# Editing an antibody Fv against an archaeal UspA domain-containing protein

Target, a UspA domain-containing protein from Archaea: MQTFVLATNSETVSQTLCSYLEGVLDPEDSVYAVNSQPGGDRTPPDAVADGKAALEVVSDRLGDQVSVETYQIIRGNSPAEDIFDIAEEVDADELVIGVRKRSQTDRLIFGSVAQDIMRQSDYPMRVVPRD

Starting Fv, numbered sequentially along each chain: VH: DVQLQESGPSLVKPSQTLSLTCSVTGDSVSSGSWSWIRKFPGNRLEYMGYVDYDGGAAYNPSLKSRISITRDTSKNQYYLDLNSVTTEDTATYYCANFDFDYWGQGTLVTVSA VL: DIVLTQSPATLSVTPGNSVSLSCRASQSVFKLLHWYQQKSHESPRLLIKYASELESGIPSRFRGRGRGTRFRLSINSVETEDFGMYFCQQDANYPPTFGGGTKLEIK

Here is the predicted structure of the unmutated complex.
């Protein structure tokens, strides 16, 4: 059995991650879905609403086949720190993040949060591209 | 030195709108995000929501159809409107900054016929 | 919503003695738990953030510890100014929620 920590900030990211994970999860696996807002006291209300909707997608799509817990953090530490704190607490096996392809060049675009996670992580990562 | 002060009616009738004002001194309302929190009889605290520096607001889902948090940067104030109140909305209402390290004194609002 | 349960509801102590207050969460809040003091007729005052970080201006006799679902606030050598209500608050899952409080009173 494996434990995955997912980082998501939108329904689109969540749908992509869930479509991928549905094919690789075993029933005894656990998923921790995390929306950590980088803005702190400058977090836009739309980002709060979008993040909540994103977490609901994960719970709705994966919750019947595996254990799912969701977390939305707006007054936490940096997103990378929040993700690593969660991963340590739940004894995560892997982190799962989304990445966007640039339509003109088919290049992958990593946001600053994803770059921070990759730079600092001691965990294996699944990087799931989306259109 | 940031200071927050609540003002508004101490008595509101059921079904009316509870309207409160938070006056901010020592900082600009436009440069921060500002919250409302209430404390019920029996010491239960409930986070209500915040208005950000752009004037957008996010609310506790438990209140979303009844609550509005707005601001007026020219007066350096932000506001709480809670619609369709019942006696269960009787509480001490606090304004606070986003991080909850600055709080107003609180104002008791009683909802009674 | 994450439920925070504080115990005991009331704690009676003689000034000079030490006490420990408990906060338990219904699911892990990692280290995203904060402590507030509220004296009679006053607003809440932030004491400790992120489980263990003492807020500026708070006496060093206050100490927080814990992570996950179990947290404690300790006060070494309680002073008369310390009597009042103490609340924990989580930031792991929006909206923020508070515990029901522990009343610290003179024995």

All structures and outcomes here are computational estimates, not measurements.

## Mutant 1

Problem: What does light-chain Y94S, in CDR-L3, do to binding?

Solution: Y94S is predicted to be damaging. Tyrosine lies against target V48, Q72 and I74. Serine keeps the backbone hydrogen bonds to target K52 and Q72 but loses V48 and I74, and light-chain A92 loses its bond to target Q72. Covering that hydrophobic patch probably matters. The starting design remains the running best.

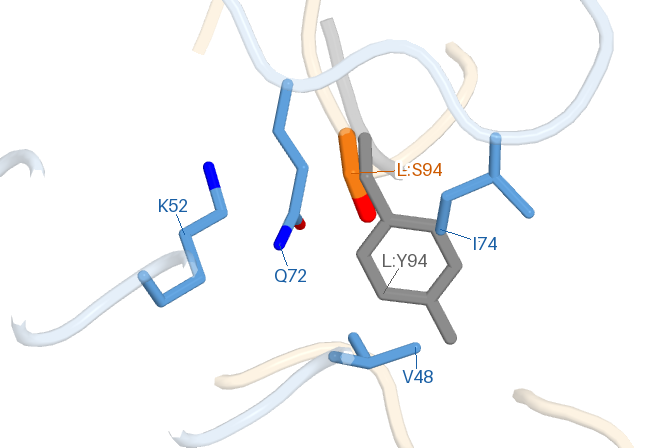
Light-chain Y94S, old side chain gray and new orange, with target V48, K52, Q72 and I74 in blue. Here and below, any dashes link polar atoms that lie close in one sampled model; only those that persist from model to model count as bonds in the text.

## Mutant 2

Problem: How does heavy-chain G56L, in CDR-H2, fare?

Solution: G56L is predicted to be tolerated. Glycine only grazes target P45, whereas leucine rests against it. The added contact apparently contributes little, and the edit is not kept.

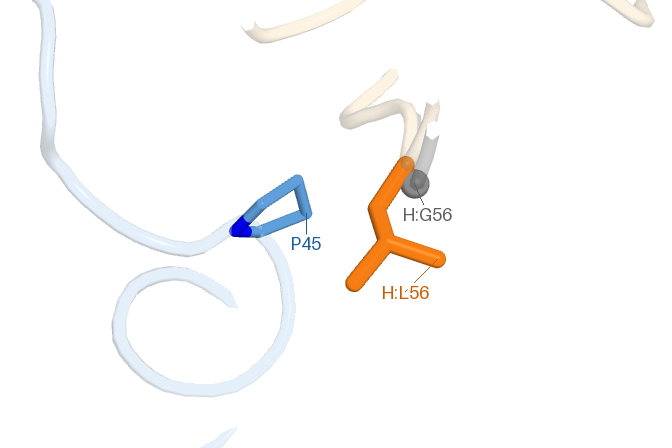
Heavy-chain G56L beside target P45.

## Mutant 3

Problem: What follows from light-chain Y94L, in CDR-L3?

Solution: Y94L is predicted to be severely damaging and is dropped. The mutant cannot be placed reliably on the target, so its contacts are unknown. Hydrophobicity alone seems insufficient: branched leucine may fit target V48, Q72 and I74 less well than a flat ring.

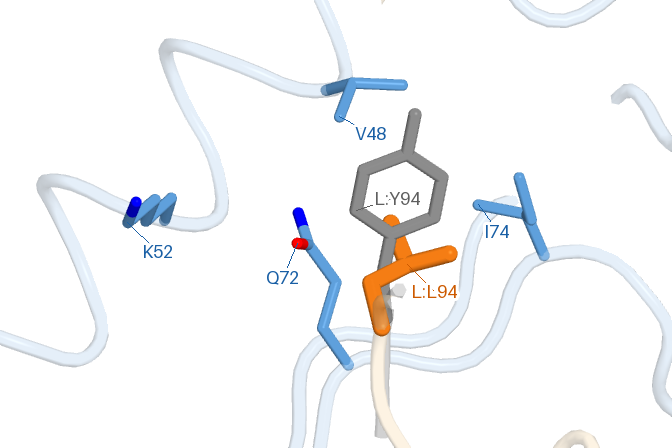
Light-chain Y94L with target V48, K52, Q72 and I74.

## Mutant 4

Problem: What is the effect of heavy-chain D52S/D54E/D101E, spanning CDR-H2 and CDR-H3?

Solution: This mutant is predicted to bind more tightly and becomes the running best. Serine 52 touches target P45, as aspartate does, while positions 54 and 101 make no lasting target contact before or after. The contacts do not explain the gain, and no single edit can be credited.

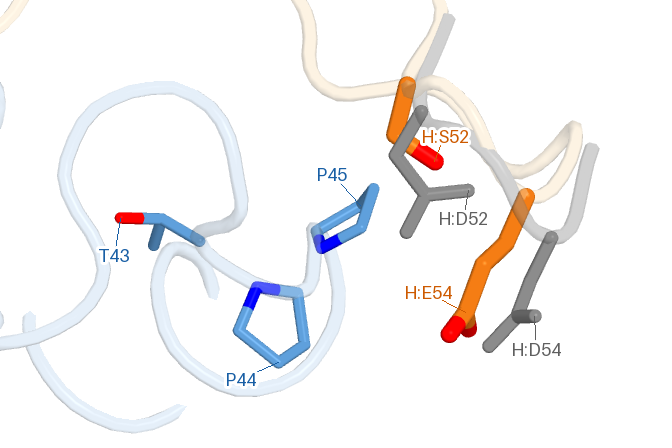
Heavy-chain D52S/D54E with target T43, P44 and P45.

## Mutant 5

Problem: What happens when heavy-chain Y50V joins light-chain L32F/N93E?

Solution: The combination is predicted to bind far more weakly and is discarded. In the running best, heavy-chain Y50 (CDR-H2) hydrogen-bonds to the target T43 backbone. Light-chain L32 (CDR-L1) touches target I73, and light-chain N93 (CDR-L3) meets target Y71 and bonds to the Q72 backbone. No trustworthy complex emerges for the mutant, and the loss cannot be assigned to one edit.

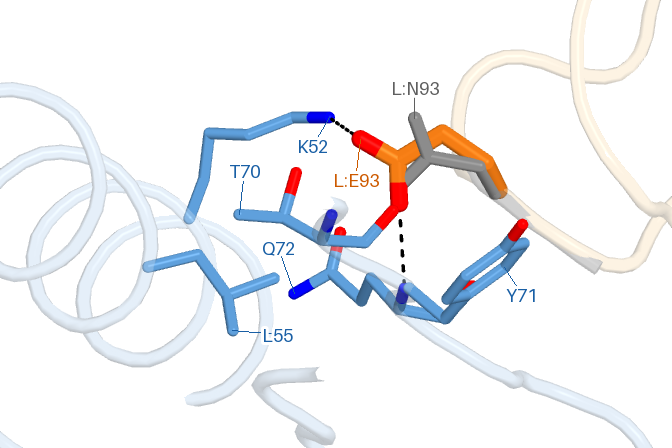
Light-chain N93E with target K52, T70, Y71 and Q72.

## Mutant 6

Problem: How does binding respond to heavy-chain D99Y, in CDR-H3?

Solution: D99Y is predicted to be advantageous and joins the running best. Aspartate makes a salt bridge and a backbone hydrogen bond with target R75. Tyrosine instead lies across target G40, D41 and R75 and bonds to the D41 backbone. Spanning both loops, and perhaps removing a negative charge near D41, seems to outweigh the lost salt bridge.

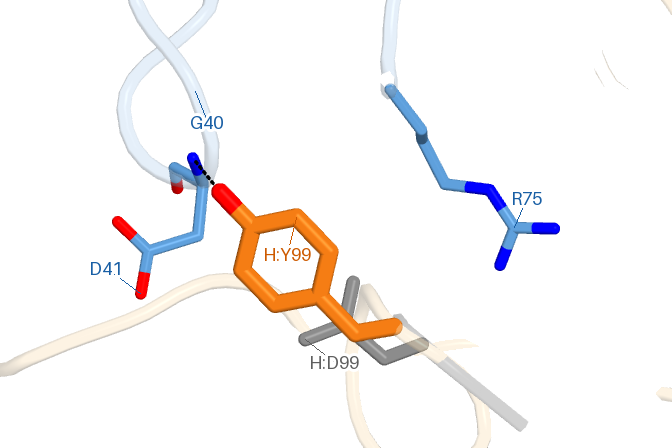
Heavy-chain D99Y with target G40, D41 and R75.

## Mutant 7

Problem: What does adding a hydroxyl through light-chain F30Y, in CDR-L1, do?

Solution: F30Y is predicted to weaken binding, so phenylalanine stays. The ring's target partners shift from Y71, I86 and E89 to D85, I86 and E89. Light-chain Q27 also loses target Y71, bonding to the T70 backbone instead. The polar hydroxyl may displace the ring from its seat between strand and helix.

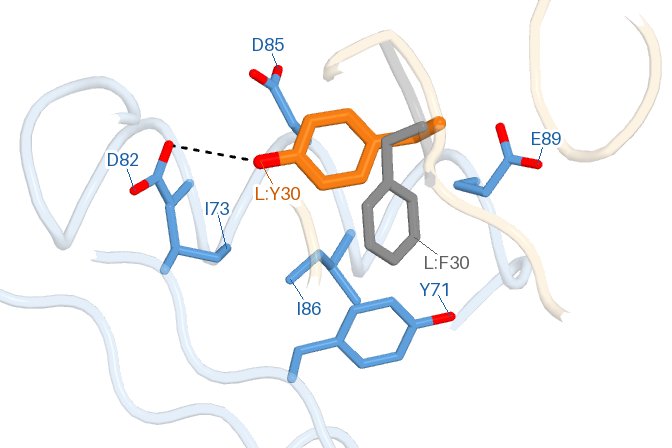
Light-chain F30Y with target Y71, D85, I86 and E89.

## Mutant 8

Problem: How does heavy-chain Y99V, in CDR-H3, compare with the running best?

Solution: Y99V is predicted to be damaging and is not kept. Valine touches target R75 and bonds to it through the backbone, but misses G40 and D41. Heavy-chain F98 and light-chain Q89 also lose hydrogen bonds to target R75. Valine is probably too short to bridge the loops.

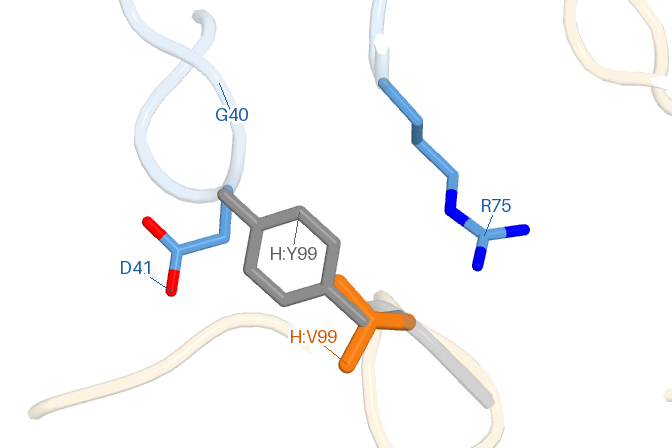
Heavy-chain Y99V with target G40, D41 and R75.

## Mutant 9

Problem: What comes of heavy-chain S33L, in CDR-H1?

Solution: The S33L mutant is predicted to bind much more weakly, so serine stays. Serine hydrogen-bonds to the target D41 backbone, whereas leucine finds no stable contact, and heavy-chain Y99 loses touch with target G40. This spot appears to suit a small polar residue.

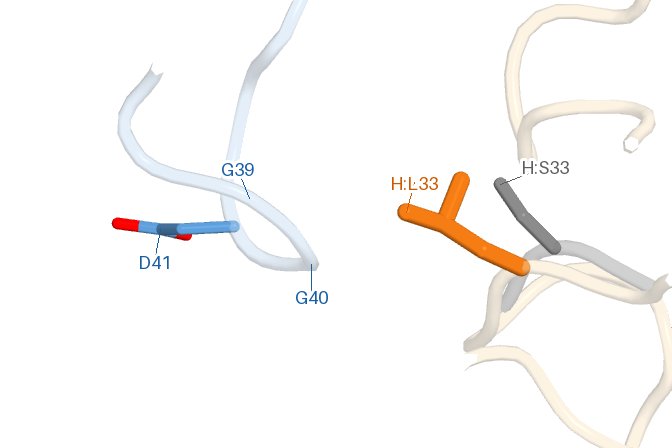
Heavy-chain S33L with target G39, G40 and D41.

## Mutant 10

Problem: How does heavy-chain F100V fare together with light-chain Y50R/Y94W?

Solution: The set is predicted to be severely damaging and is dropped. In CDR-H3, valine only brushes target R75, which phenylalanine lies against. In CDR-L2, arginine trades tyrosine's hydrogen bond to the target R75 backbone for one to N77. In CDR-L3, tryptophan keeps target V48, Q72 and I74. A looser hold on R75 is a plausible cause, but no edit is isolated.

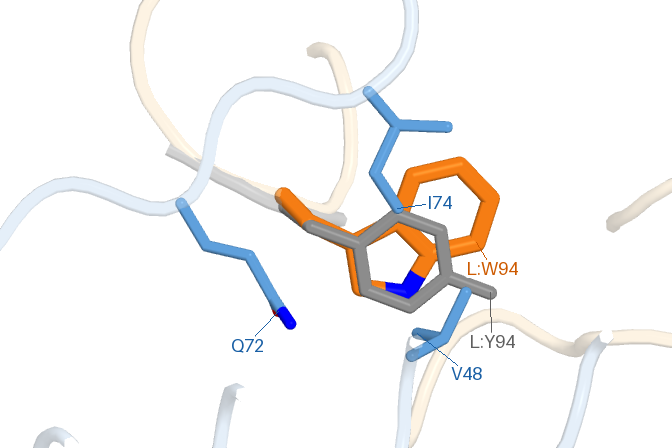
Light-chain Y94W with target V48, Q72 and I74.

## Mutant 11

Problem: What is the effect of light-chain S28E, in CDR-L1?

Solution: S28E is predicted to be damaging and is left out. The backbone bond to target Y71 survives, but serine's hydrogen bond to target E89 gives way to neighbouring negative charges. Light-chain Q27 also stops resting against target Y71. Repulsion probably outweighs gains elsewhere, such as a bond from light-chain N93 to target K52.

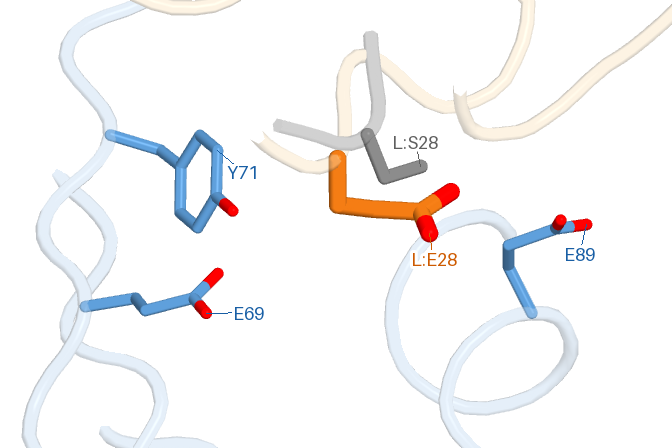
Light-chain S28E with target E69, Y71 and E89.

## Mutant 12

Problem: What does light-chain A51L, in CDR-L2, do?

Solution: A51L is predicted to be advantageous and enters the running best. Neither residue makes a persistent target contact, although light-chain framework G68 gains a backbone hydrogen bond to target E89. Leucine may act indirectly by adjusting neighbouring loops, but its own contacts offer no explanation.

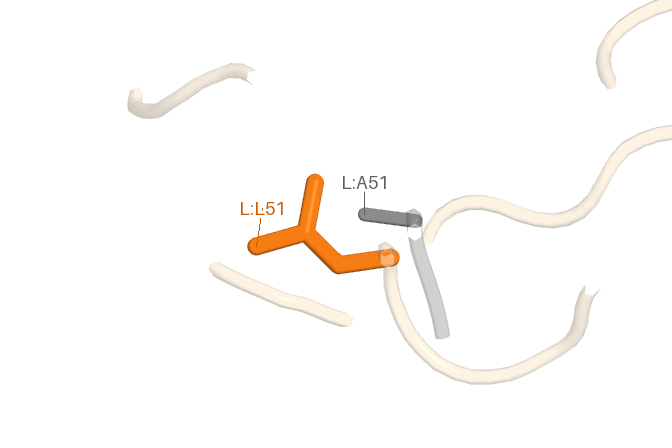
Light-chain A51L, with no target residue near enough to draw.

## Mutant 13

Problem: How does heavy-chain Y53R, in CDR-H2, affect binding?

Solution: Y53R is predicted to be neutral and is not adopted. Like tyrosine, arginine lies against target R42, and it adds a salt bridge to D41. However, it puts a positive charge beside R42, and heavy-chain Y50 loses target P45. Even with new light-chain bonds to target T70 and Q72, gains and costs seem to cancel.

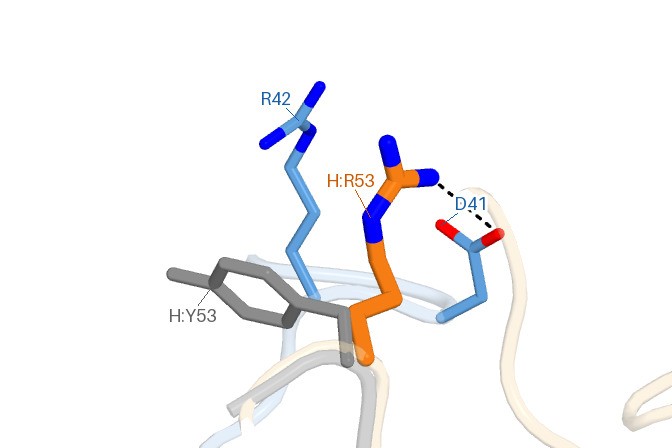
Heavy-chain Y53R with target D41 and R42.

## Mutant 14

Problem: What happens with light-chain S28N, in CDR-L1?

Solution: S28N is predicted to be tolerated, and the running best is unchanged. Asparagine loses the backbone bond to target Y71 and only skims Y71 and E89. Elsewhere, heavy-chain S33 gains a backbone bond to target D41, while heavy-chain Y99 loses target R75. Tolerance of a neutral amide supports charge as glutamate's drawback here.

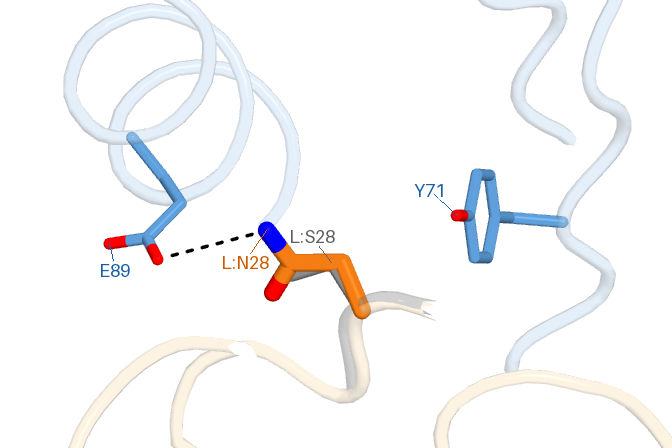
Light-chain S28N with target Y71 and E89.

## Mutant 15

Problem: What does removing a hydroxyl through light-chain Y94F, in CDR-L3, do?

Solution: Y94F is predicted to leave binding about the same and is not carried forward. Phenylalanine preserves the contacts with target V48, Q72 and I74 and the backbone bonds to K52 and Q72. The ring therefore seems important and the hydroxyl dispensable.

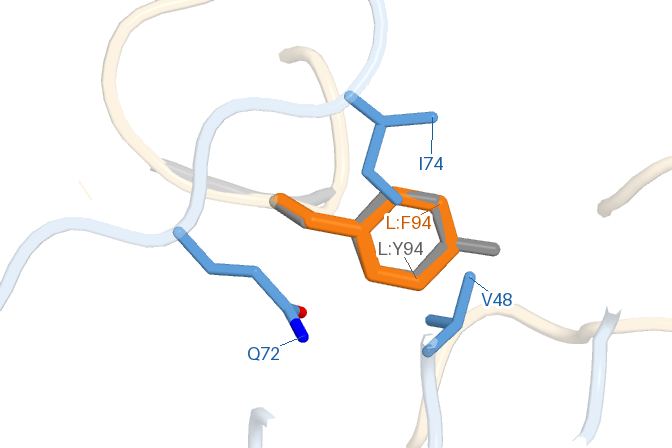
Light-chain Y94F with target V48, Q72 and I74.

## Mutant 16

Problem: How does heavy-chain S33R, in CDR-H1, fare?

Solution: S33R is predicted to be severely damaging and is discarded. Arginine replaces serine's bond to the target D41 backbone with a D41 salt bridge and a bond to the G40 backbone. Although heavy-chain Y53 gains contacts, heavy-chain Y50 loses target T43 and P45, and heavy-chain F98 loses target G40. As with leucine, bulk probably disturbs the fit around this loop.

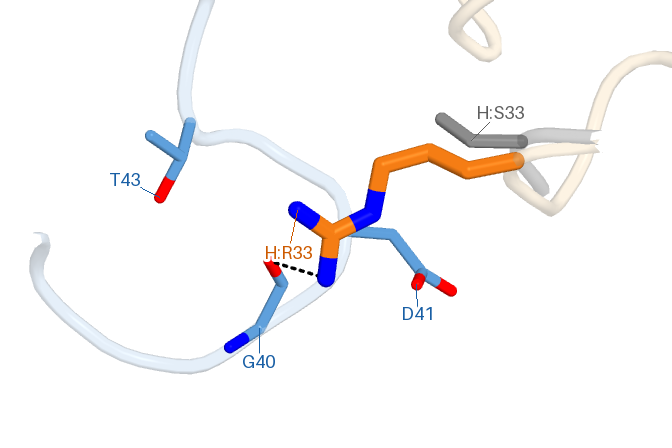
Heavy-chain S33R with target G40, D41 and T43.

## What this target wants from a binder

The overall best design carries heavy-chain D52S/D54E/D99Y/D101E and light-chain A51L. It is predicted to bind far more tightly than the start, with a confidently modelled interface.

Final design: VH: DVQLQESGPSLVKPSQTLSLTCSVTGDSVSSGSWSWIRKFPGNRLEYMGYVSYEGGAAYNPSLKSRISITRDTSKNQYYLDLNSVTTEDTATYYCANFYFEYWGQGTLVTVSA VL: DIVLTQSPATLSVTPGNSVSLSCRASQSVFKLLHWYQQKSHESPRLLIKYLSELESGIPSRFRGRGRGTRFRLSINSVETEDFGMYFCQQDANYPPTFGGGTKLEIK

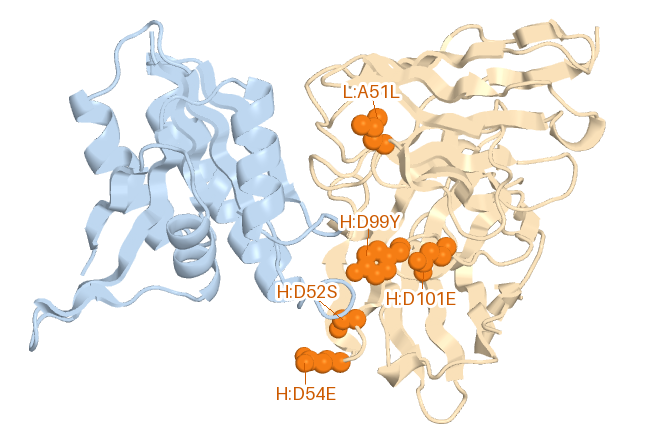
The final complex, with the target pale blue, the binder pale orange and side chains that differ from the start as orange spheres.

The predictions favor aromatic coverage of the target loops bearing G40, D41 and R75. Heavy-chain F98, Y99 and F100 provide it, with tyrosine preferred over aspartate or valine at 99. Light-chain Y50, Q89 and D91 add polar bonds to target R75, though their individual contributions are untested. Beside target D41, heavy-chain 33 does best as a small, hydrogen-bonding serine.

Along the target's Y71 strand and neighbouring helices, the predictions favor phenylalanine at light-chain 30 and tyrosine or phenylalanine at light-chain 94. Acidic target D85 and E89 pair with light-chain K31 and R67, and nearby light-chain 28 is best left uncharged. Positions without direct contact, such as light-chain 51, also deserve attention.

The predictions argue against bulk at heavy-chain 33, serine or leucine at light-chain 94, a ring hydroxyl at light-chain 30 and negative charge beside target E89. They also suggest judging a new salt bridge by its surroundings, since arginine paired with target D41 brings no computed gain from either heavy-chain 33 or 53.